# Swapping side chains on a minibinder for TerB

The target is the tellurite resistance protein TerB from Cyanophyceae.

Target sequence: MAKPAASNKQLLKILIGAAWLDGQIQPEERNHLNTIAQQQGLADDPEIAPLLSEQRVVSAGECHRWLEDYLGAQPSSEDRDQLLESLSALIYCDNNVDISEAQLLSRIQSMELPGQSPIDKALRAVQRLYRSVVSD

Starting minibinder: NPEEEEEREAREEVSLLRFFAGALVAYFFQEVAAAIISGAVDAEKIRRRRRLVRRALRRYLRRLRELAKKFDSEEIKEAMEELEELLKLV

Predicted complex (target, then binder):
Amino acid sequence: MAKPAASNKQLLKILIGAAWLDGQIQPEERNHLNTIAQQQGLADDPEIAPLLSEQRVVSAGECHRWLEDYLGAQPSSEDRDQLLESLSALIYCDNNVDISEAQLLSRIQSMELPGQSPIDKALRAVQRLYRSVVSD
Amino acid sequence: NPEEEEEREAREEVSLLRFFAGALVAYFFQEVAAAIISGAVDAEKIRRRRRLVRRALRRYLRRLRELAKKFDSEEIKEAMEELEELLKLV
């Protein structure tokens, strides 16, 4: 499904809120968020601009409501996938598209985060393989 | 009541921290699994992203510990245990 402009703005607000979680946006996170805002045509948006310039602080309650509004009562797999990708890109401070995410996301999209599900067991198995890769 | 509102805000923050932590870890291992399956493993990229995910988890855990000093809550203790387990996984 194509992303409407309002959905892009909702997502950006959540990312700004995530960056504020410990009270201050890190410089690399701010640069990342500014890049997204420019790419989305939101850099001068009267709601977004004060958040990026740190004129306005995002509370946990606001971010929580924005997340709920974005996901809705029955979040689509596309919205969840984009949120996870966008949150990860914020932490990595890059915009790279990940390989084969659709292949893996379809198998994990039923995952309740955080949870004690069979998906968690599968993730632990992948983690063990990962440990062998990075320890070498 | 200011104290009740403060506790409500804390519960919302705990919920956010748990959600973001789970999302970051899940996505990280999705990327790793895809790289292994495709045979396109870049160990330096994985190690860099591992450090960044772990840094975020430690920031979230630090915030939970601050909240635990103000509120005696089983939800906060459960969240801290959960994030500590995620750090062991990553």
């Amino acid at each position: 499904m194509a992303k409407p402009a309002a959905s892009n703005k909702q997502l950006l607000k959540i990312l700004i809120g995530a960056a504020w979680l410990d009270g201050q946006i890190q410089p690399e996170e701010r640069n990342h968020l500014n890049t997204i805002a420019q790419q989305q045509g939101l850099a001068d948006d009267p709601e977004i601009a004060p958040l990026l310039s740190e004129q306005r602080v995002v509370s946990a309650g606001e971010c929580h409501r924005w997340l709920e509004d974005y996901l809705g009562a029955q979040p689509s797999s596309e919205d969840r996938d984009q949120l996870l990708e966008s949150l990860s890109a914020l932490i990595y401070c890059d915009n790279n598209v990940d390989i084969s995410e659709a292949q893996l996301l379809s198998r994990i999209q039923s995952m309740e985060l955080p949870g004690q599900s069979p998906i968690d067991k599968a993730l632990r198995a992948v983690q063990r393989l990962y440990r062998s890769v990075v320890s070498d | 009541n200011p104290e009740e509102e403060e506790e409500r805000e804390a519960r919302e923050e705990v919920s956010l921290l748990r959600f973001f932590a789970g999302a970051l870890v899940a996505y990280f291992f999705q990327e790793v699994a895809a790289a292994i399956i495709s045979g396109a493993v870049d160990a330096e990229k994985i190690r860099r992203r591992r450090r960044l995910v772990r840094r975020a988890l430690r920031r979230y855990l630090r915030r939970l510990r601050e909240l635990a000093k103000k509120f005696d809550s089983e939800e906060i203790k459960e969240a801290m245990e959960e994030l500590e387990e995620l750090l062991k996984l990553v």

All structures and outcomes here are computed predictions, and none has been checked by experiment.

1. E12R, F28V and L89Y in the starting binder are predicted to weaken binding sharply. In the original, E12 grazes target G61 and H64, F28 rests against target Y130, and L89 makes backbone hydrogen bonds to target Q127 and R131. The variant cannot be placed reliably, so there are no new contacts to explain the drop. The starting design remains the template, the best design so far and the base for the next swaps.

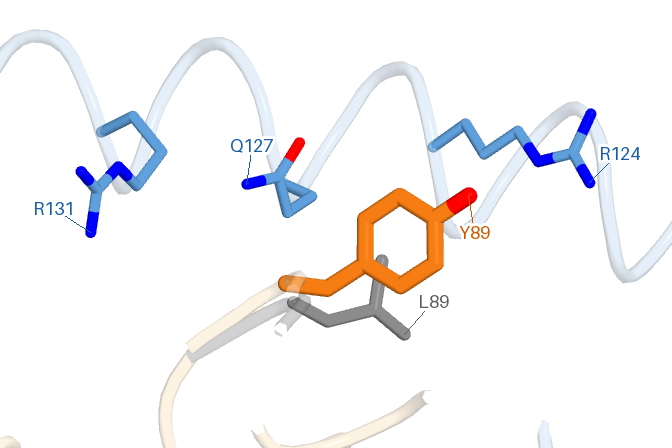
L89Y near target R124, Q127 and R131, with the old side chain in gray, the new one in orange and target residues in blue. Here and below, any dashes link polar atoms that lie close in one sampled model; the text goes by what most predictions agree on, which may be fewer bonds.

2. Should the binder carry L16F, F28L and R47N, its predicted affinity falls steeply. The template's L16 nestles among target L21, A60, C63 and H64, while F28 meets target Y130 and R47 meets target V134. A rigid ring may fit poorly where L16 sits, but no dependable complex emerges, and any of the swaps could be responsible.

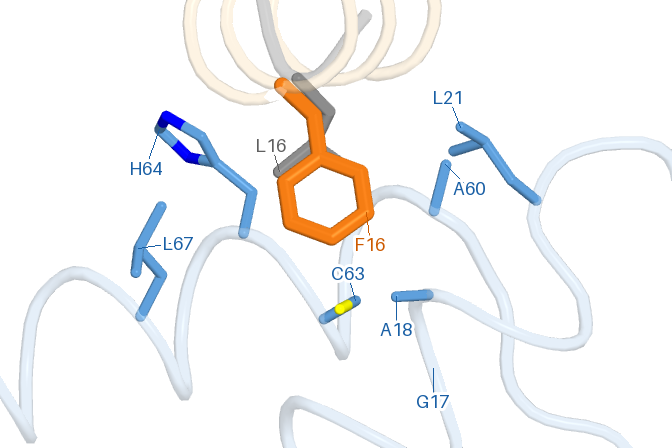
L16F among target L21, A60, C63, H64 and L67.

3. The Y27H and R47M variant roughly keeps its predicted affinity. Y27 lies against target L84, E85 and S88; histidine gives up E85, reaches V97 and hydrogen-bonds to S88. Methionine at binder position 47 touches target V134 just as arginine does, which suggests that this contact needs no charge. The template stays.

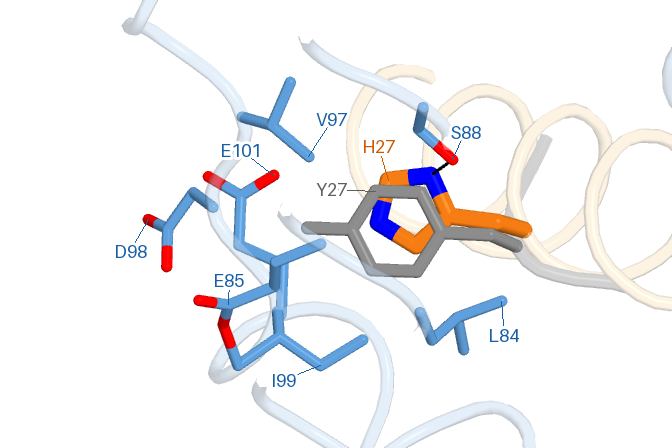
Y27H beside target L84, E85, S88 and V97.

4. E9D, E13Q and R47A leave modelled binding about as it is, and are not kept. Binder position 9 still skims target A60 and G61, and glutamine preserves the contact of E13 with target A60. Alanine at 47 no longer reaches target V134, while binder F29 and R59 pick up target L123 and Q26, respectively. Either the V134 contact matters little or these gains offset it.

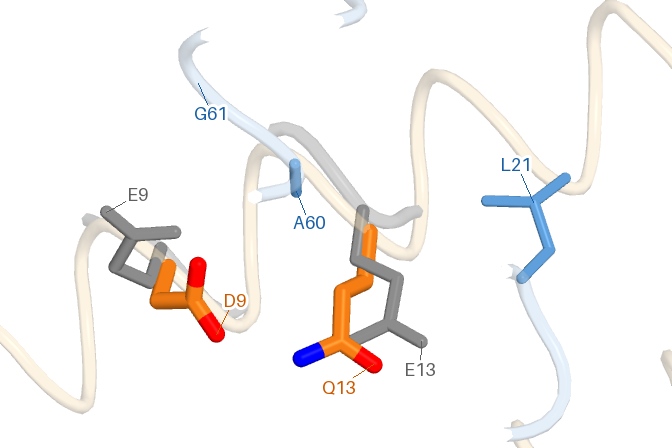
E13Q and E9D near target L21, A60 and G61.

5. With E31M and R50H, the binder's affinity is expected to fall. R50 hydrogen-bonds to target Y130, despite sitting near the like charge of target R131. Histidine eases that repulsion and still touches the ring, but loses the bond. Binder position 31 stays marginal, brushing target E101 instead of Y92. The missing bond is a plausible cause, although packing also changes elsewhere along the binder's first helix.

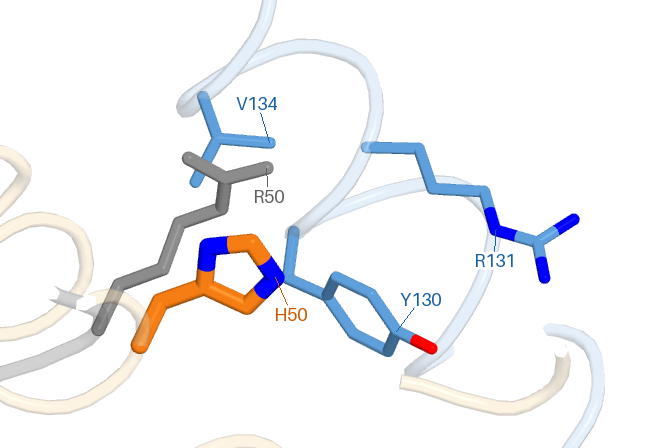
R50H next to target Y130, R131 and V134.

6. The V32I and R55Y variant loses predicted affinity. Isoleucine at 32 leans on target Y130 as valine does. On the binder's second helix, however, R55 forms a salt bridge with target E28, and tyrosine finds no lasting partner. Leaving that acidic residue unpaired may explain the loss, though V32I could contribute.

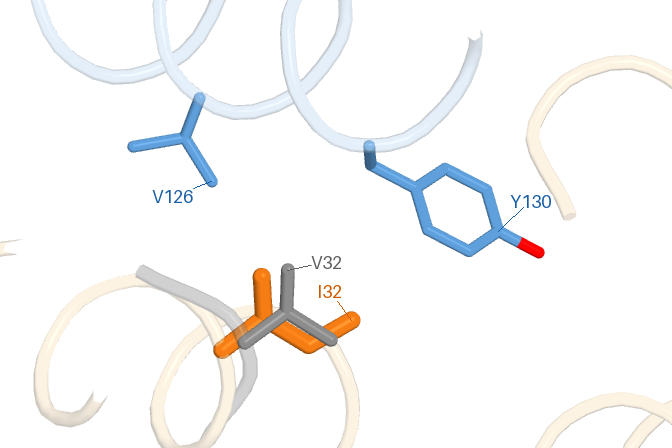
V32I beside target V126 and Y130.

7. L16Y and A26V greatly weaken predicted binding. A26 has no stable contact with the target, whereas L16 fits among target L21, A60, C63 and H64. Tyrosine would bring a bulky ring and a polar hydroxyl into that largely nonpolar site. This echoes step 2, but again there is no trustworthy bound structure, and the companion swap cannot be ruled out.

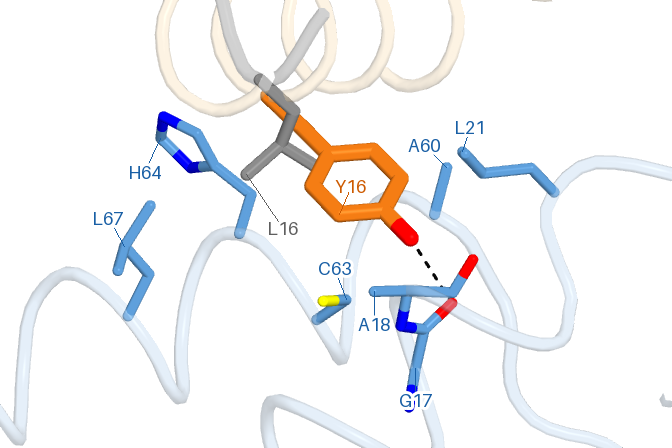
L16Y among target L21, A60, C63, H64 and L67.

8. Should the binder carry E12Y, Y27K and V53L, its predicted affinity rises. Where E12 only grazes the surface, tyrosine lies across target A60, G61 and H64. Lysine at 27 stays against target L84 and E85 and adds a salt bridge to the latter, while position 53 remains peripheral. Binder R47 also gains a salt bridge to target D136. Broader packing and better charge pairing probably both help, and this design becomes the template.

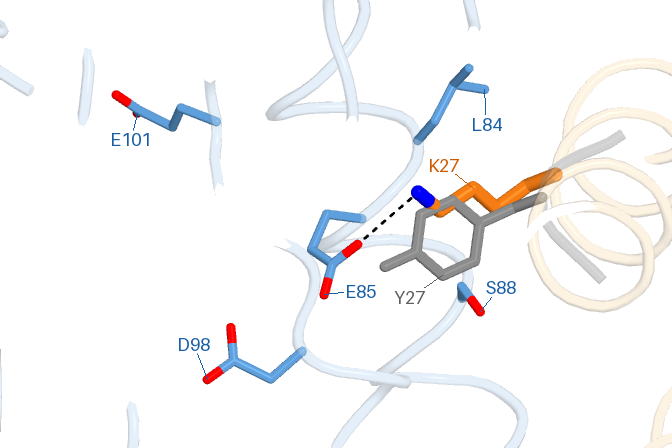
Y27K beside target L84, E85 and S88.

9. The A26P and L52K variant gains predicted affinity. L52 simply rests on target Y92. Lysine keeps that contact, hydrogen-bonds to the Y92 backbone and forms a salt bridge with target E28, using both its greasy stem and its charged tip. That seems to outweigh binder R48 losing its own bond to the same backbone and binder F20 losing target I14 and C63. Position 26 has no lasting contact either way, so the proline's role is unclear. Both swaps enter the template.

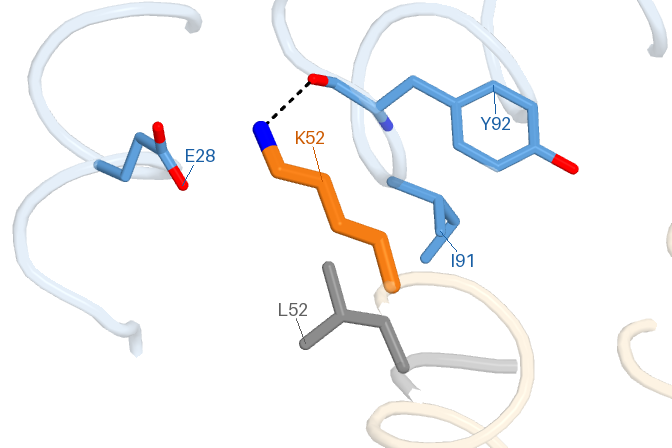
L52K near target E28, I91 and Y92.

10. L16M, E31Y and A33L are predicted to weaken binding. Methionine at 16 trades target A60 for L67. Tyrosine at 31 removes a negative charge near target E85 but finds no partner, and leucine at 33 adds target A122 to the existing V126 contact. Packing also grows around target L129 and V133, so the contacts do not readily explain the loss. A poorer fit at binder position 16 is one possibility.

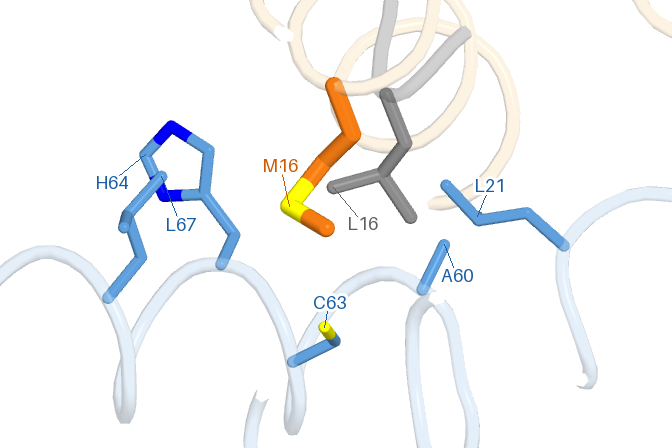
L16M among target L21, A60, C63, H64 and L67.

11. With G39N and A40N, affinity is expected to hold about steady. Both sit in the loop after the binder's first helix, where G39 makes no lasting contact and A40 just brushes target Q103. Neither asparagine engages the target, which fits the outcome, although binder F29 and Q30 gain some packing. The template is unchanged.

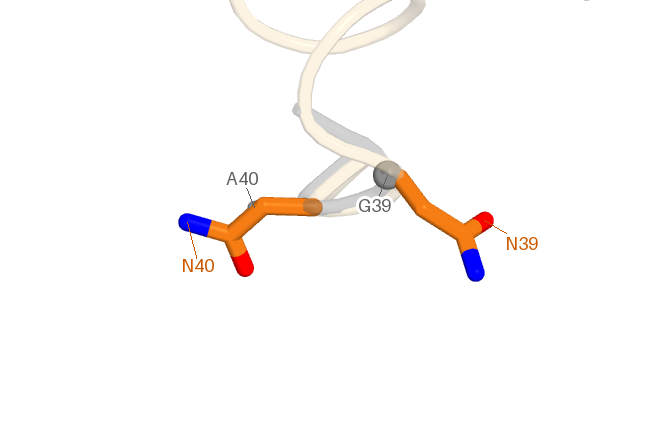
A40N and G39N, with the old binder laid onto the new pose and no target residue close enough to draw.

12. The S38I and R63L variant keeps about the same modelled affinity. Unlike serine, isoleucine at 38 reaches target I99, Q103 and R107. Leucine at 63 retains arginine's contact with target D22 and adds L21, while binder E13 slips off target A60. The extra nonpolar contact brings no clear benefit, for no obvious reason, and neither swap is kept.

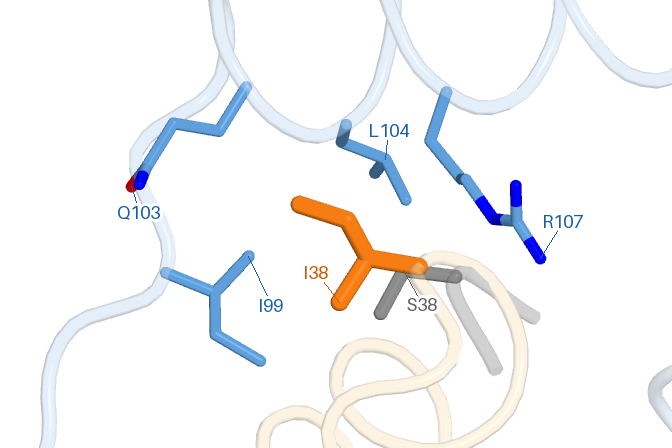
S38I near target I99, Q103, L104 and R107, with the old binder laid onto the new pose.

13. F20Y, A33G and R49K severely weaken predicted binding. In the template, F20 sits among target A18, L21 and L87, A33 touches target V126, and R49 lies on target Y92 while pairing with D94. The variant has no reliable placement, so the cause is open. Tyrosine could bury a hydroxyl in a greasy site, glycine could loosen the helix, and lysine could fail to match arginine's reach.

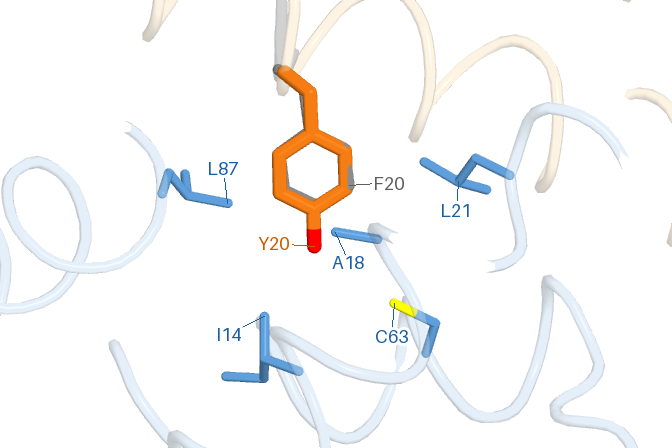
F20Y among target I14, A18, L21, C63 and L87, with the variant laid onto the earlier design's pose.

14. Should the binder carry L17Y, A33V and A40M, its predicted affinity barely moves. Tyrosine at 17 keeps leucine's contact with target L21 and adds a hydrogen bond to its backbone. Valine at 33 meets target V126 as alanine does, and methionine at 40 loses a faint contact with target Q103. The new bond may merely replace one to water. The template stays.

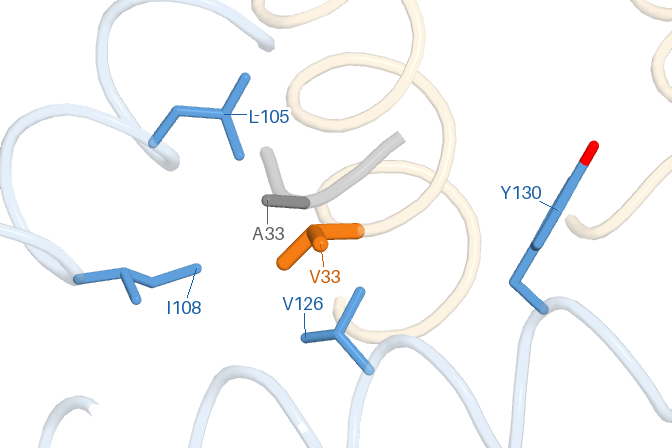
A33V near target L105, I108, V126 and Y130.

15. The L16F and V32I variant loses computed affinity. Phenylalanine at 16 keeps target L21 and C63 and reaches L67, but lets go of A60 and H64. Isoleucine at 32 turns a light touch on target Y130 into packing against Y130 and V126, while binder A33 loses that valine. Both swaps have appeared in weaker designs before, so the blame cannot be divided, though leucine again looks the better fit at 16.

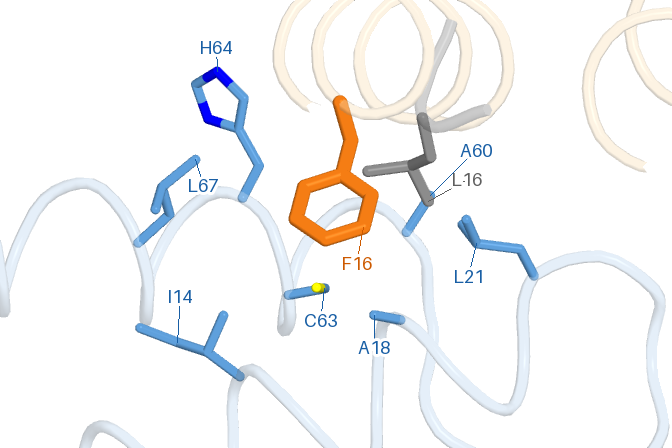
L16F among target L21, A60, C63, H64 and L67.

16. E31L, A35G and I36W leave predicted binding much as it is. Leucine at 31 removes the like charge near target E85 and meets target Y92. Tryptophan at 36 reaches target M111 and L129 where isoleucine touches V126, and position 35 stays out of contact. The binder shifts and picks up target L84, I99 and L104, apparently exchanging one fit for a comparable one. These swaps are not carried forward.

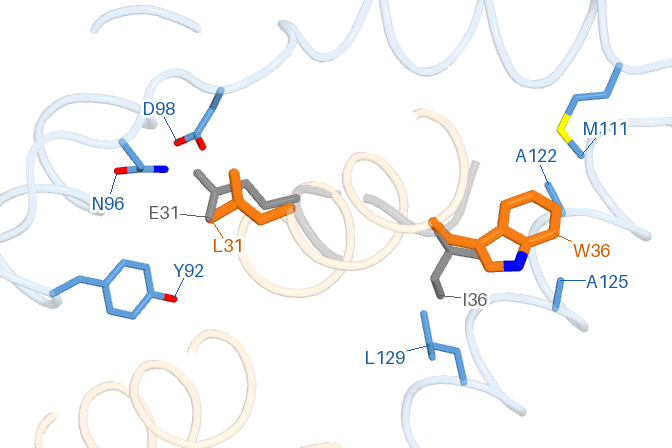
E31L and I36W near target Y92, M111 and L129, with the old binder laid onto the new pose.

17. With E13A and Y60K, the binder's affinity is predicted to rise. Y60 only skims target D22 and I91, whereas lysine forms a salt bridge with D22. Alanine at 13 reduces glutamate's contact with target A60 to a light touch on A60 and L21, and binder L53 settles against target Y92. The new charge pair is the likeliest explanation, although neither swap is tested alone. Both are kept.

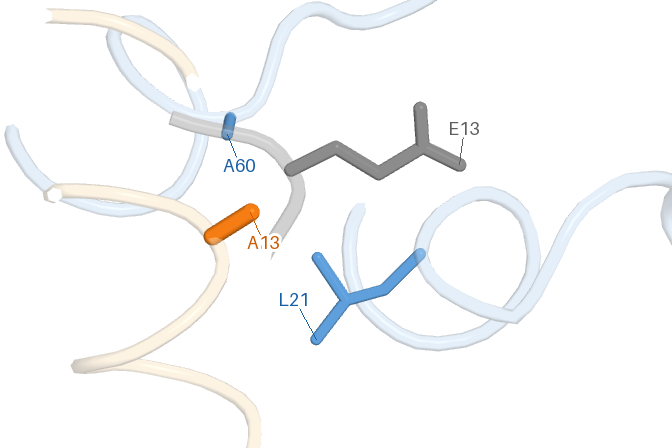
E13A beside target L21 and A60.

The design from step 17 is the best overall, and is predicted to bind far better than the start, with a confidently modelled interface. It carries E12Y, E13A, A26P, Y27K, L52K, V53L and Y60K.

Final sequence: NPEEEEEREARYAVSLLRFFAGALVPKFFQEVAAAIISGAVDAEKIRRRRRKLRRALRRKLRRLRELAKKFDSEEIKEAMEELEELLKLV

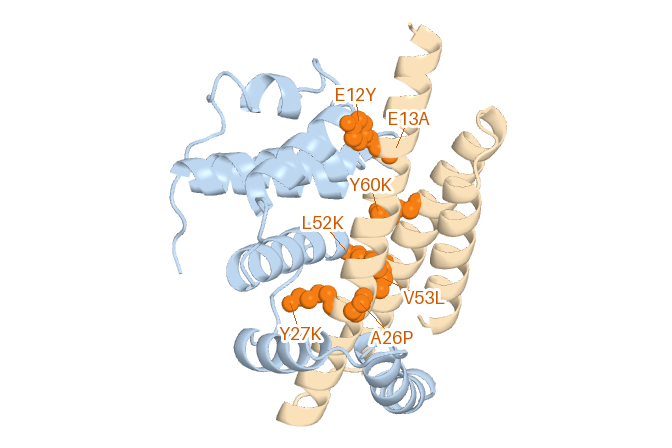
The whole final complex, with the target in pale blue, the binder in pale orange and side chains that differ from the start as orange spheres.

For this target, the predictions favor a nonpolar face on the binder's first helix. Binder L16 fits among target L21, A60, C63 and H64, with the aromatic Y12 alongside. Binder F19, F20 and L24 together cover target A18, L21, L67, L83, L87 and I91. Farther along, binder F28, F29, V32, A33 and I36 meet the patch formed by target V126, L129 and Y130. Binder R50 hydrogen-bonds to that tyrosine, and the binder's last residues add backbone hydrogen bonds nearby.

Around this core, the predictions favor long, positively charged side chains facing acidic target residues. Every improving step includes a lysine that makes a new salt bridge: K27 with target E85, K52 with target E28 and K60 with target D22. Each arrives with other swaps, so the evidence lies in the repeated pattern. Binder R48 and R49 likewise pair with target D94, and binder R59 with target D22.

The predictions argue against replacing binder L16 with an aromatic residue or methionine, shrinking F28, adding a hydroxyl to F20, enlarging V32 to isoleucine, or giving up the polar contacts of R50 and R55, although all of these are seen only in combination. Binder position 47 and loop positions 39 and 40 appear more tolerant, and extra nonpolar bulk near the end of the first helix brings no clear gain. The designs that fare best in the predictions preserve the nonpolar core and match the target's charges around it.